Side-chain swaps in a minibinder designed against ribosomal RNA large subunit methyltransferase H

The target was bacterial ribosomal RNA large subunit methyltransferase H.

Target sequence: MRIFLGCVGRLKAGPEQELCSDYLARAAALGPGLGLTGFHLTEVEEKNKSAGLKEREAAKLLAAIPETALIVALDERGGAMGSEKFADWIGRERDSGTADMAFLIGGADGLSPQIRERAAKTLAFGPQTWPHMLARVMLTEQLYRAVTILAGHPYHRP

Starting binder sequence: MSPEEVEREIDRVIEEAEDDDDKRRFRLYRLVLERLAEKGGPEIVEWFMGFILDEIEDWRERRRR

Predicted complex (target, then binder):
């Protein structure tokens, strides 16, 4: 199963960008032995900030991922999921024959309703609204942790 | 608990951890807490401190085994 991340906004060079890059690289190195590949992050940015911004961001996010990808939306209205349940769910989607999974993070104003309606799952990191660049940092660590759980956790090994 | 107290607990975990993955993870939490204090609201800072303390407790429980 290929993993994609679609994120609104360009994360400038610095410790946040280095952490995202490092965790994605570590996940991509360990993942193939588990049937998880890619971990491709695409940044999209809409320069026109007028009305319809979220719809234009959604169009760019959808263009950056496979058309039939299973969409996971990061949204404050989403369900919380512990690291073990998150890893289990990723493993079950892989085993069910899902070809592509895409994690989408909106801009400062969040994801458009179009993305949320299309998402197979909506995730939140607790009840609070996150700065979108920090939500990205947390997601990359959580994806690496899910990969390590699948690799080493006795309950998740086939 | 104050942000300073949580930061001290994070630093102790980083110092005590033997696994590079654990050190890296808690360094990430320290950075994210700092950034939330700069540009987040007090509510997300308080929530994230609670999240960190829970992660520290889980990490300590795994070490005892």
């Amino acid at each position: 199963m290929r993993i994609f991340l679609g994120c609104v906004g360009r994360l400038k060079a610095g410790p946040e960008q280095e952490l995202c890059s490092d965790y994605l690289a570590r996940a991509a190195a360990l993942g193939p032995g588990l049937g998880l590949t890619g971990f491709h992050l695409t940044e999209v940015e809409e320069k026109n900030k007028s009305a319809g911004l979220k719809e234009r961001e959604a169009a760019k996010l959808l263009a950056a991922i496979p058309e039939t990808a299973l969409i996971v939306a990061l949204d404050e209205r989403g369900g919380a999921m512990g690291s073990e349940k998150f890893a289990d769910w990723i493993g079950r989607e892989r085993d069910s024959g899902t070809a592509d999974m895409a994690f989408l993070i909106g801009g400062a104003d969040g994801l458009s309703p179009q993305i949320r309606e299309r998402a197979a799952k909506t995730l939140a990191f607790g009840p609070q609204t996150w700065p979108h660049m920090l939500a990205r940092v947390m997601l990359t660590e959580q994806l690496y942790r899910a990969v390590t759980i699948l690799a080493g956790h006795p309950y998740h090994r086939p | 608990m104050s942000p300073e107290e949580v930061e001290r607990e994070i630093d102790r975990v980083i110092e005590e951890a033997e696994d590079d993955d654990d050190k890296r993870r808690f360094r990430l939490y320290r950075l994210v807490l700092e950034r939330l204090a700069e540009k987040g609201g007090p509510e997300i800072v308080e929530w994230f401190m609670g999240f960190i303390l829970d992660e520290i407790e889980d990490w300590r429980e795994r070490r005892r085994r």

All structures and outcomes described here were computed, and none has been tested experimentally.

Given aspartate in place of Arg24 and phenylalanine in place of Lys39, the binder was predicted to bind the target worse. Arg24, on its second helix, had formed a salt bridge with target Asp22 and lain against Tyr23 and Arg26. The aspartate paired with Arg26 instead, but gave up the packing and put a negative charge beside Asp22. Position 39 made no lasting contact in either form, so position 24 seemed the likelier cause. The starting design remained the parent sequence.

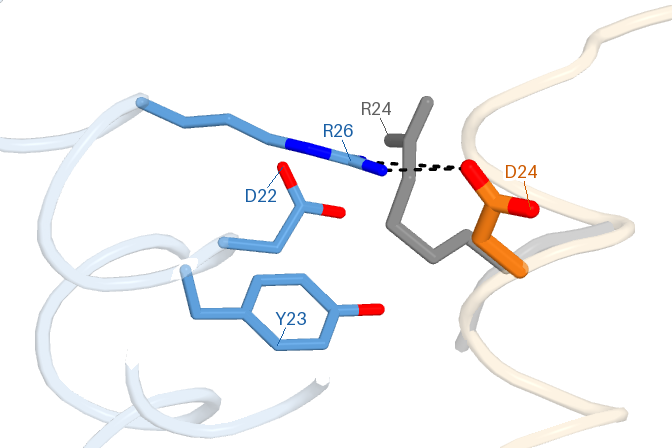
Aspartate in place of binder Arg24 near target Asp22, Tyr23 and Arg26, with the old side chain in gray, the new one in orange and target residues in blue. Only one of the repeated predictions is pictured each time, with dashes for its possible hydrogen bonds; a bond that most other predictions lack is treated as absent in the text.

Proline in place of Trp47, with isoleucine in place of Phe51, likely disfavored complex formation strongly. On the binder's third helix, Trp47 had covered the target loop from Phe125 to Gln128 along with Trp130, and Phe51 had rested on Met138. Neither replacement kept a steady contact. Two aromatic surfaces were gone and proline may also have distorted the helix, although this candidate could not separate those effects.

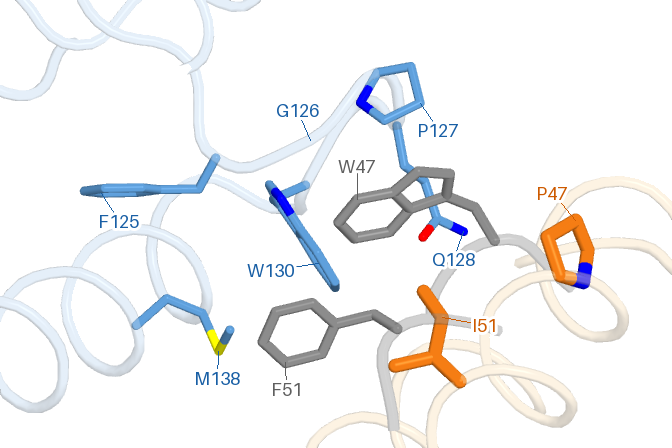
Proline and isoleucine in place of binder Trp47 and Phe51, with target Phe125 to Gln128, Trp130 and Met138.

The model suggested that histidine in place of Asp21, with isoleucine in place of Leu28, greatly hindered recognition of the target. In the parent sequence, Asp21 had hydrogen-bonded to target Tyr144, and Leu28 had nestled among Leu19, Tyr23, Val137 and Glu141. The candidate could not be placed reliably on the target, so it offered no contacts from which to apportion the loss.

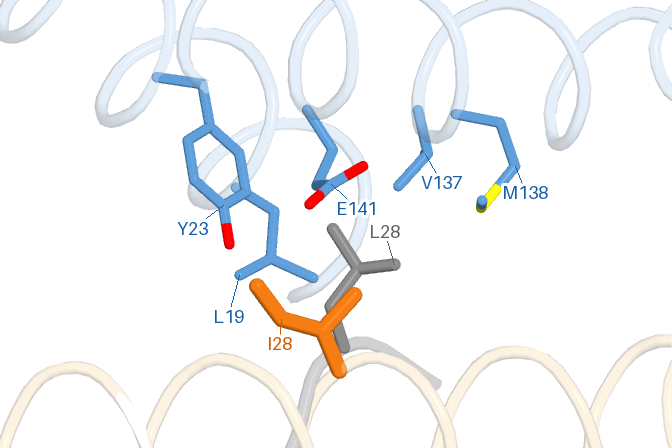
Isoleucine in place of binder Leu28, with target Leu19, Tyr23, Val137, Met138 and Glu141.

Taken together, lysine in place of Arg24 and leucine in place of Ile44 appeared roughly neutral for predicted binding. Lysine kept the salt bridge to target Asp22 and the packing against Tyr23 and Arg26, while leucine, on the third helix, met Gln128 and Trp130 as isoleucine had. Both swaps preserved the chemistry of their sites, and the parent sequence was retained.

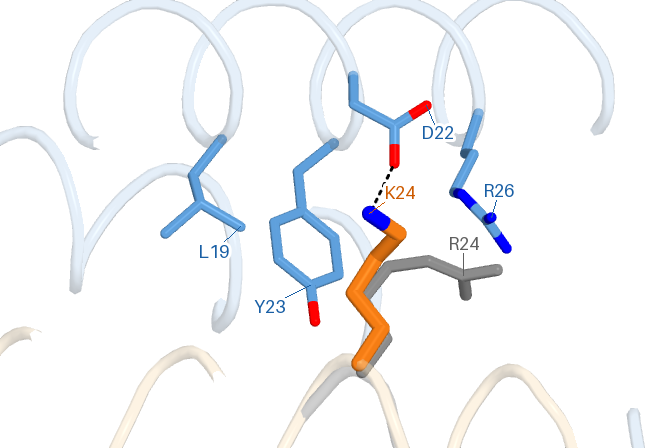
Lysine in place of binder Arg24, with target Leu19, Asp22, Tyr23 and Arg26.

With phenylalanine in place of Leu36, the binder was expected to bind far worse. Both side chains reached from the second helix to target Trp130, Pro131 and Leu134, so the local contacts did not explain the drop. Some contacts formed elsewhere, but binder Arg35 stopped packing against target Glu16 and binder Phe48 left Met138, hinting that the larger ring had displaced its neighbors.

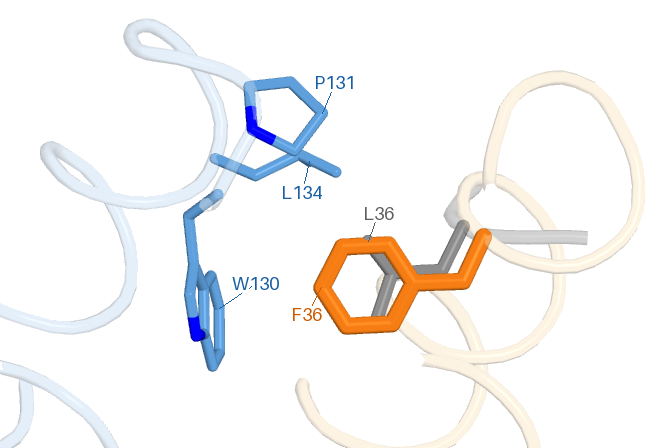
Phenylalanine in place of binder Leu36, with target Trp130, Pro131 and Leu134.

Alanine in place of Arg24 likely disfavored complex formation. The salt bridge to target Asp22 and the side-chain packing disappeared, leaving a backbone hydrogen bond to Tyr23. Binder Asp21 gained a salt bridge to target Arg26, evidently without making up the difference. Alongside the aspartate and lysine candidates, this suggested that a long, positively charged side chain suited position 24 in this pose.

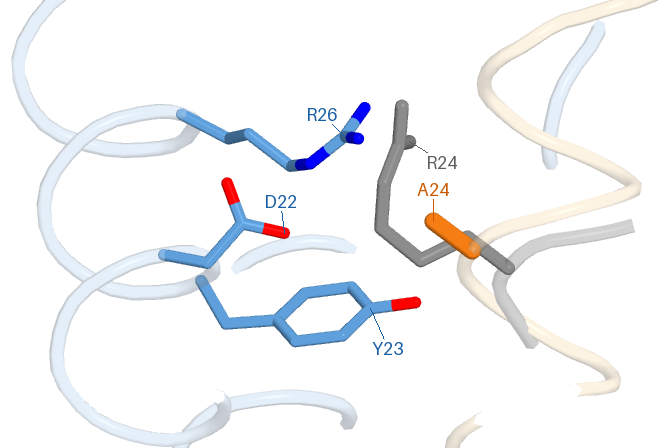
Alanine in place of binder Arg24, with target Asp22, Tyr23 and Arg26.

According to the model, glutamine in place of Tyr29, with aspartate in place of Glu43, severely hindered recognition. Tyr29, on the second helix, had hydrogen-bonded to target Arg145, which the shorter glutamine only grazed. Position 43, on the third helix, merely brushed target Gln128 before and after. Loss of the tyrosine was thus the more plausible cause, although the two swaps were made together.

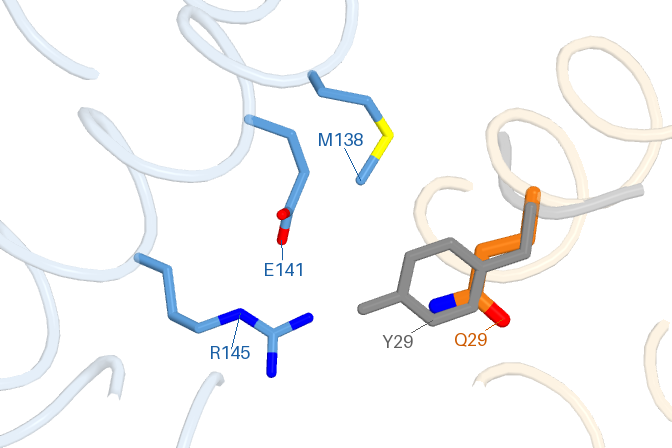
Glutamine in place of binder Tyr29, with target Met138, Glu141 and Arg145.

On its own, leucine in place of Trp47 appeared to disfavor predicted binding heavily. Where tryptophan had spread across the target loop, leucine made only glancing contact with Pro127, and binder Val32 and Phe48 both lost their packing on target Met138. Hydrophobicity alone was apparently insufficient here, and the loop seemed to need a broad, flat partner.

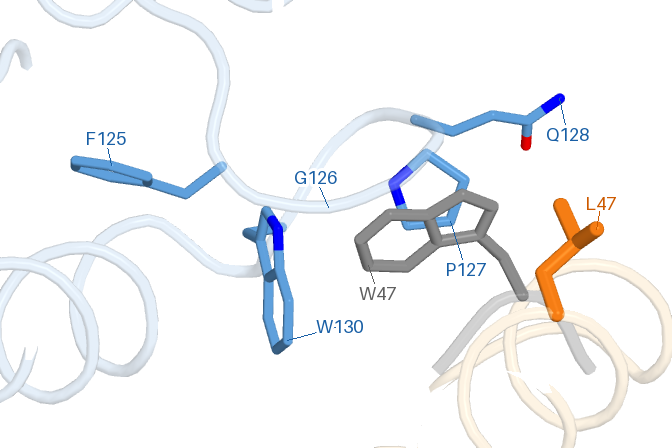
Leucine in place of binder Trp47, with target Phe125 to Gln128 and Trp130.

Given proline in place of Glu43, the binder was predicted to bind much as before. Both residues stayed at the fringe of the interface, hardly meeting target Gln128. Proline is often tolerated in the first turn of a helix, and position 43 lay near the start of the third. The swap was not carried forward.

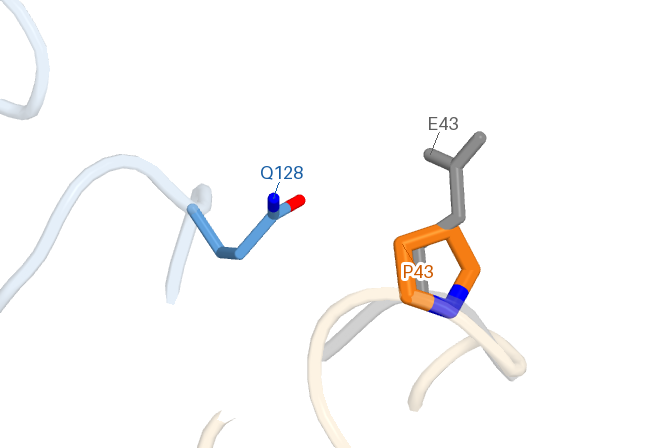
Proline in place of binder Glu43, with target Gln128.

Isoleucine in place of Leu31, with leucine in place of Glu43, likely left complex formation about unaffected. Isoleucine offered a similar hydrocarbon surface from the second helix and lay against target Pro15 and Glu16, as Leu31 had. Position 43 again stayed marginal to Gln128, and the parent sequence stood.

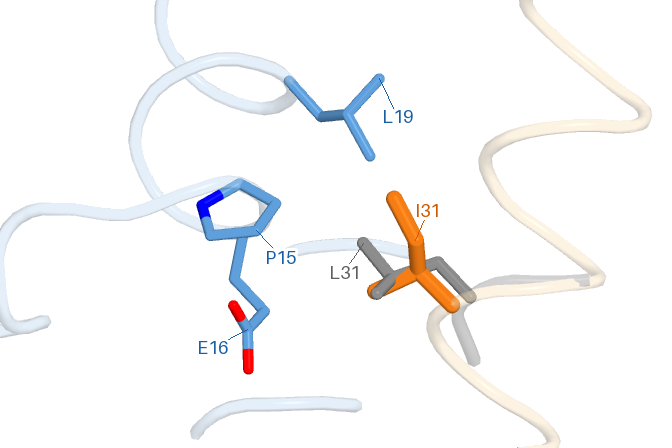
Isoleucine in place of binder Leu31, with target Pro15, Glu16 and Leu19.

The model suggested that threonine in place of Tyr29 greatly hindered recognition. The hydrogen bond to target Arg145 was lost, and threonine scarcely reached Leu19. The binder shifted, taking its Asp21 away from target Tyr144 and bringing its Arg24 to Glu18. As with glutamine, a smaller polar residue seemed unable to supply the reach and bulk of the tyrosine ring.

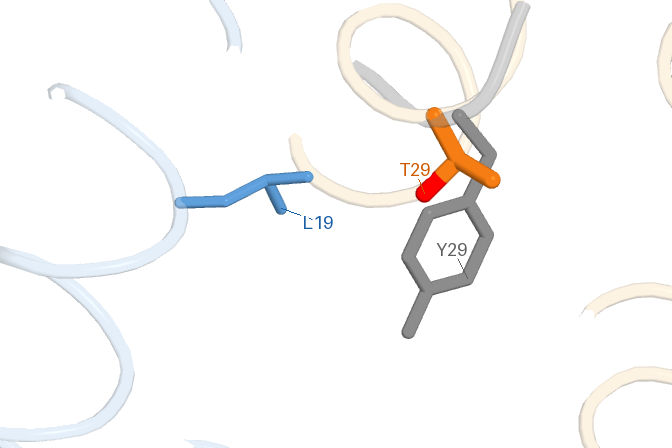
Threonine in place of binder Tyr29 near target Leu19, with the old binder overlaid on the new pose.

Taken together, tyrosine in place of Lys39 and histidine in place of Glu43 appeared about neutral for predicted binding. Lys39 had had no regular partner, whereas tyrosine settled against target Pro131 and Leu134. Histidine remained on the margin at Gln128. The added packing brought no evident benefit, and neither swap was kept.

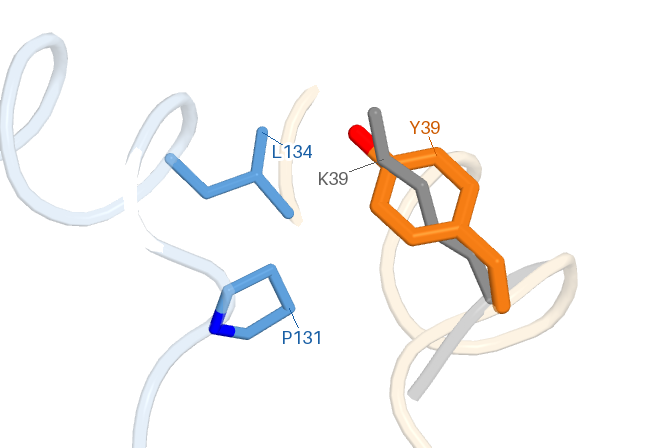
Tyrosine in place of binder Lys39, with target Pro131 and Leu134.

With isoleucine in place of Glu55, the binder was expected to bind better. Glu55, on the third helix, had formed a salt bridge with target Arg145, whereas isoleucine packed against Glu141. The pose shifted: binder Asp21 left target Tyr144, binder Arg24 exchanged Asp22 for Glu18, and binder Leu28 reached Pro15. Removing a negative charge near Glu141 may have allowed a better overall seating, worth more than the salt bridge. This candidate became the parent sequence.

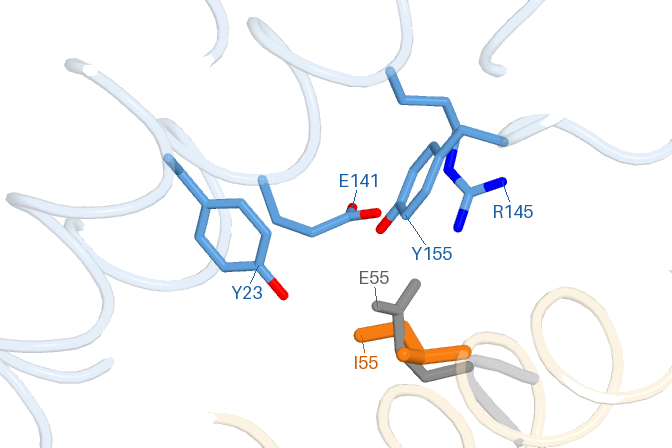
Isoleucine in place of binder Glu55 near target Tyr23, Glu141, Arg145 and Tyr155, with the old binder overlaid on the new pose.

Leucine in place of Val32 likely left complex formation essentially unchanged. In the new parent sequence, this second-helix valine lay against target Pro15 and Glu16. Leucine kept both contacts and extended to Leu134. The site seemed to have room for the extra carbon without rewarding it, and valine was retained.

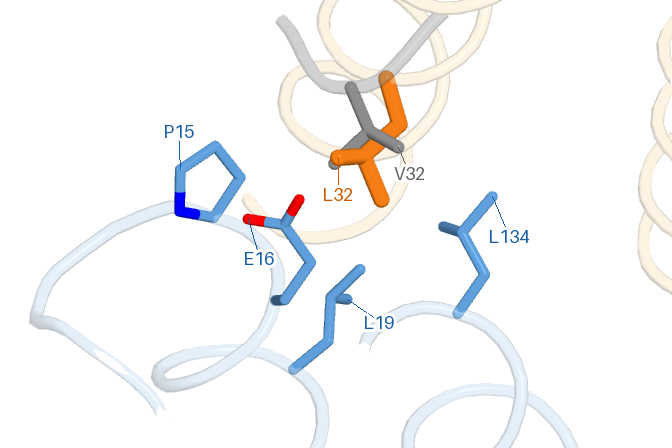
Leucine in place of binder Val32, with target Pro15, Glu16, Leu19 and Leu134.

In the model, valine in place of Leu28 sharply hindered recognition. Leucine had packed against target Pro15, Glu18 and Leu19, while valine met Leu19 and Tyr23 in a shifted pose. Binder Arg24 lost its salt bridge to target Glu18, and binder Tyr29 came off Leu19. A side chain that branches next to the backbone may have fitted poorly here, which would also agree with the earlier isoleucine candidate.

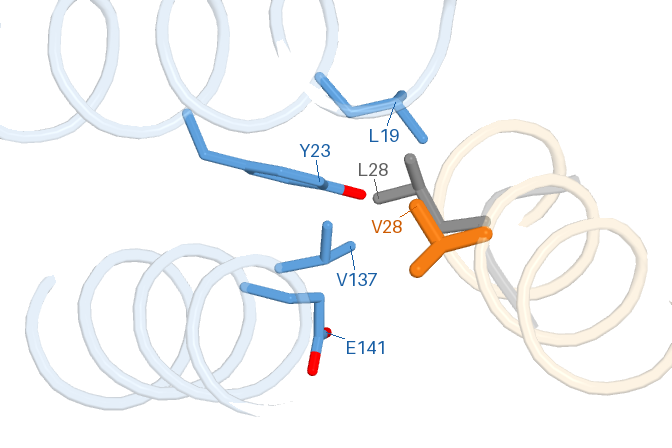
Valine in place of binder Leu28 near target Leu19, Tyr23, Val137 and Glu141, with the old binder overlaid on the new pose.

Taken together, leucine in place of Arg25 and asparagine in place of Arg35 appeared to disfavor predicted binding strongly. On the second helix, Arg25 had lain against target Tyr23, and Arg35 had packed on Pro15 and formed a salt bridge with Glu16. The binder adopted a different pose, with leucine on Glu141 and asparagine hydrogen-bonded to Glu16 and touching Leu134. The arginines may have helped to position the helix, but neither was tested alone.

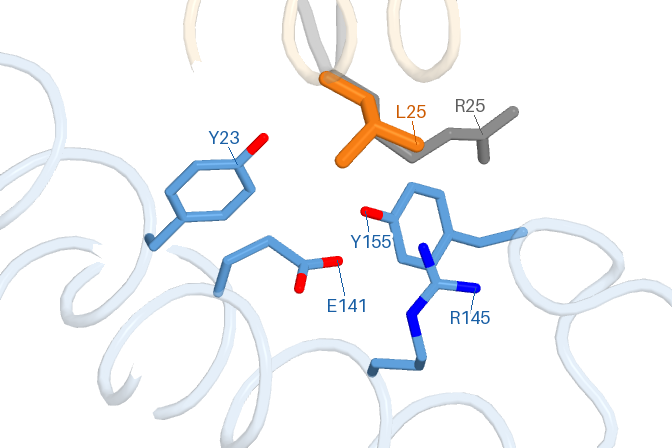
Leucine in place of binder Arg25 near target Tyr23, Glu141, Arg145 and Tyr155, with the old binder overlaid on the new pose.

Given alanine in place of Glu43 and lysine in place of Phe51, the binder was predicted to bind far worse. Phe51 had packed against target Met138 and Glu141, but no dependable arrangement emerged for the candidate. Since position 43 had tolerated varied residues, suspicion fell on the charge introduced at the hydrophobic contact with Met138.

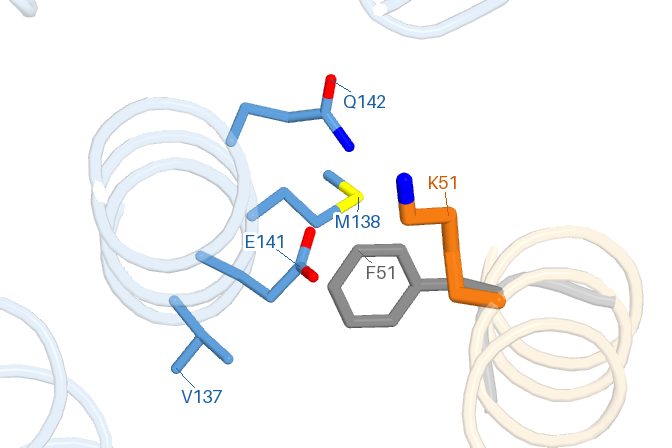
Lysine in place of binder Phe51 near target Val137, Met138, Glu141 and Gln142, with the variant overlaid on the earlier design's pose.

Arginine in place of Phe51 likely disfavored complex formation to a large degree. Although it might in principle have paired with target Glu141, the arginine found no lasting partner, the packing on Met138 was lost and the binder shifted. This swap isolated position 51 and, with the isoleucine and lysine candidates, pointed to a need for the aromatic ring.

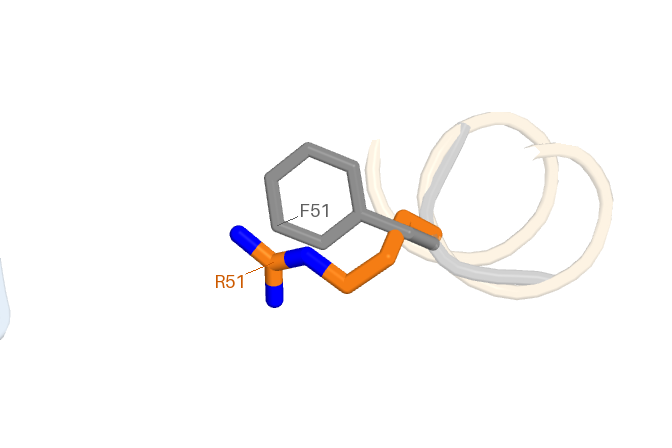
Arginine in place of binder Phe51, with the old binder overlaid on the new pose and no target residue near enough to be drawn.

The model suggested that glutamine in place of Ile44, with phenylalanine in place of Trp47, enhanced recognition. Ile44 had packed only on target Trp130. Glutamine kept that contact, added Gln128 and hydrogen-bonded to the backbone of Thr129. Phenylalanine gave up Pro127 and Gln128, kept Gly126 and Trp130, and reached Phe125 and Met138. Binder Phe48 also gained Met138, and binder Asp58 bonded to the backbone of target Arg157. A smaller aromatic ring may have seated more closely while the amide satisfied the loop backbone, but neither swap could be credited alone. Both were carried forward.

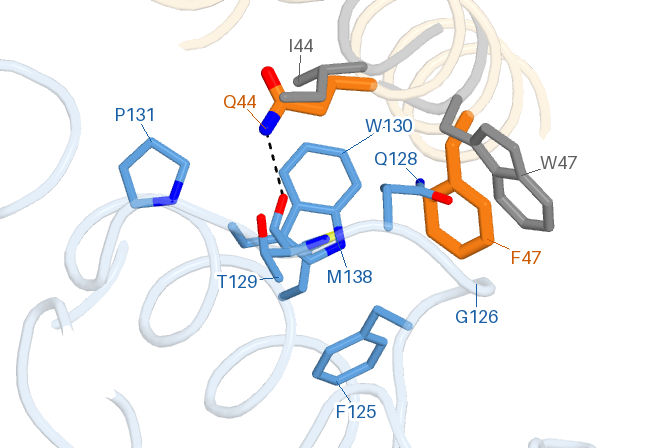
Phenylalanine and glutamine in place of binder Trp47 and Ile44, with target Phe125, Gly126, Gln128 to Pro131 and Met138.

That candidate, carrying Gln44, Phe47 and Ile55, was the best overall. It was predicted to bind far better than the starting design, and its interface was modelled with confidence.

Final binder sequence: MSPEEVEREIDRVIEEAEDDDDKRRFRLYRLVLERLAEKGGPEQVEFFMGFILDIIEDWRERRRR

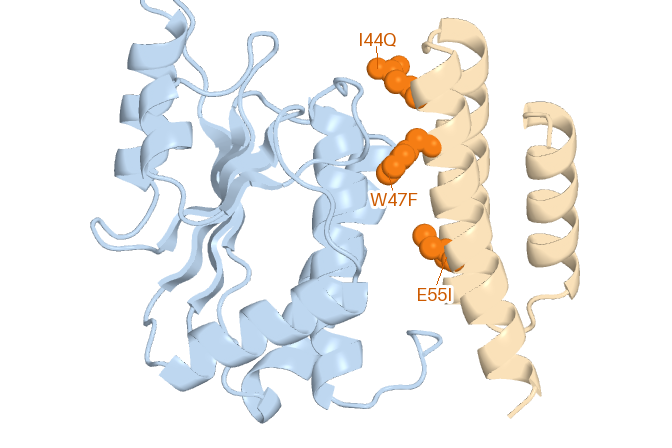
The final complex, with the target in pale blue, the binder in pale orange and side chains that differ from the start as orange spheres.

The predictions favored a binder that covered the target's hydrophobic patch around Trp130, Leu134 and Met138 with aromatic rings at positions 47, 48 and 51 and a leucine at 36. Beside these, they favored glutamine at 44, accompanying Phe47, to meet the Thr129 backbone, and isoleucine over glutamate at 55, against Glu141. Along the target helix from Pro15 to Tyr23, they favored binder Leu28 and Tyr29, with aliphatic residues at 31 and 32 and the arginines at 25 and 35 retained. A long cationic residue was preferred at 24 in the starting pose, though it was not among the final contacts. At the edges of the final interface, binder Asp21 paired with target Arg26 and binder Asp58 with Arg145 and Arg157, while binder Glu57, Glu61 and Arg62 met the target's C-terminal loop. Of these, only Asp21 had been varied, and never alone.

The predictions argued against non-aromatic residues at binder positions 47 and 51, smaller polar residues at 29, valine and possibly isoleucine at 28, and phenylalanine at 36. Positions 39 and 43 offered little to gain. Throughout, the fit of the whole binder seemed to matter more than any one added contact or salt bridge.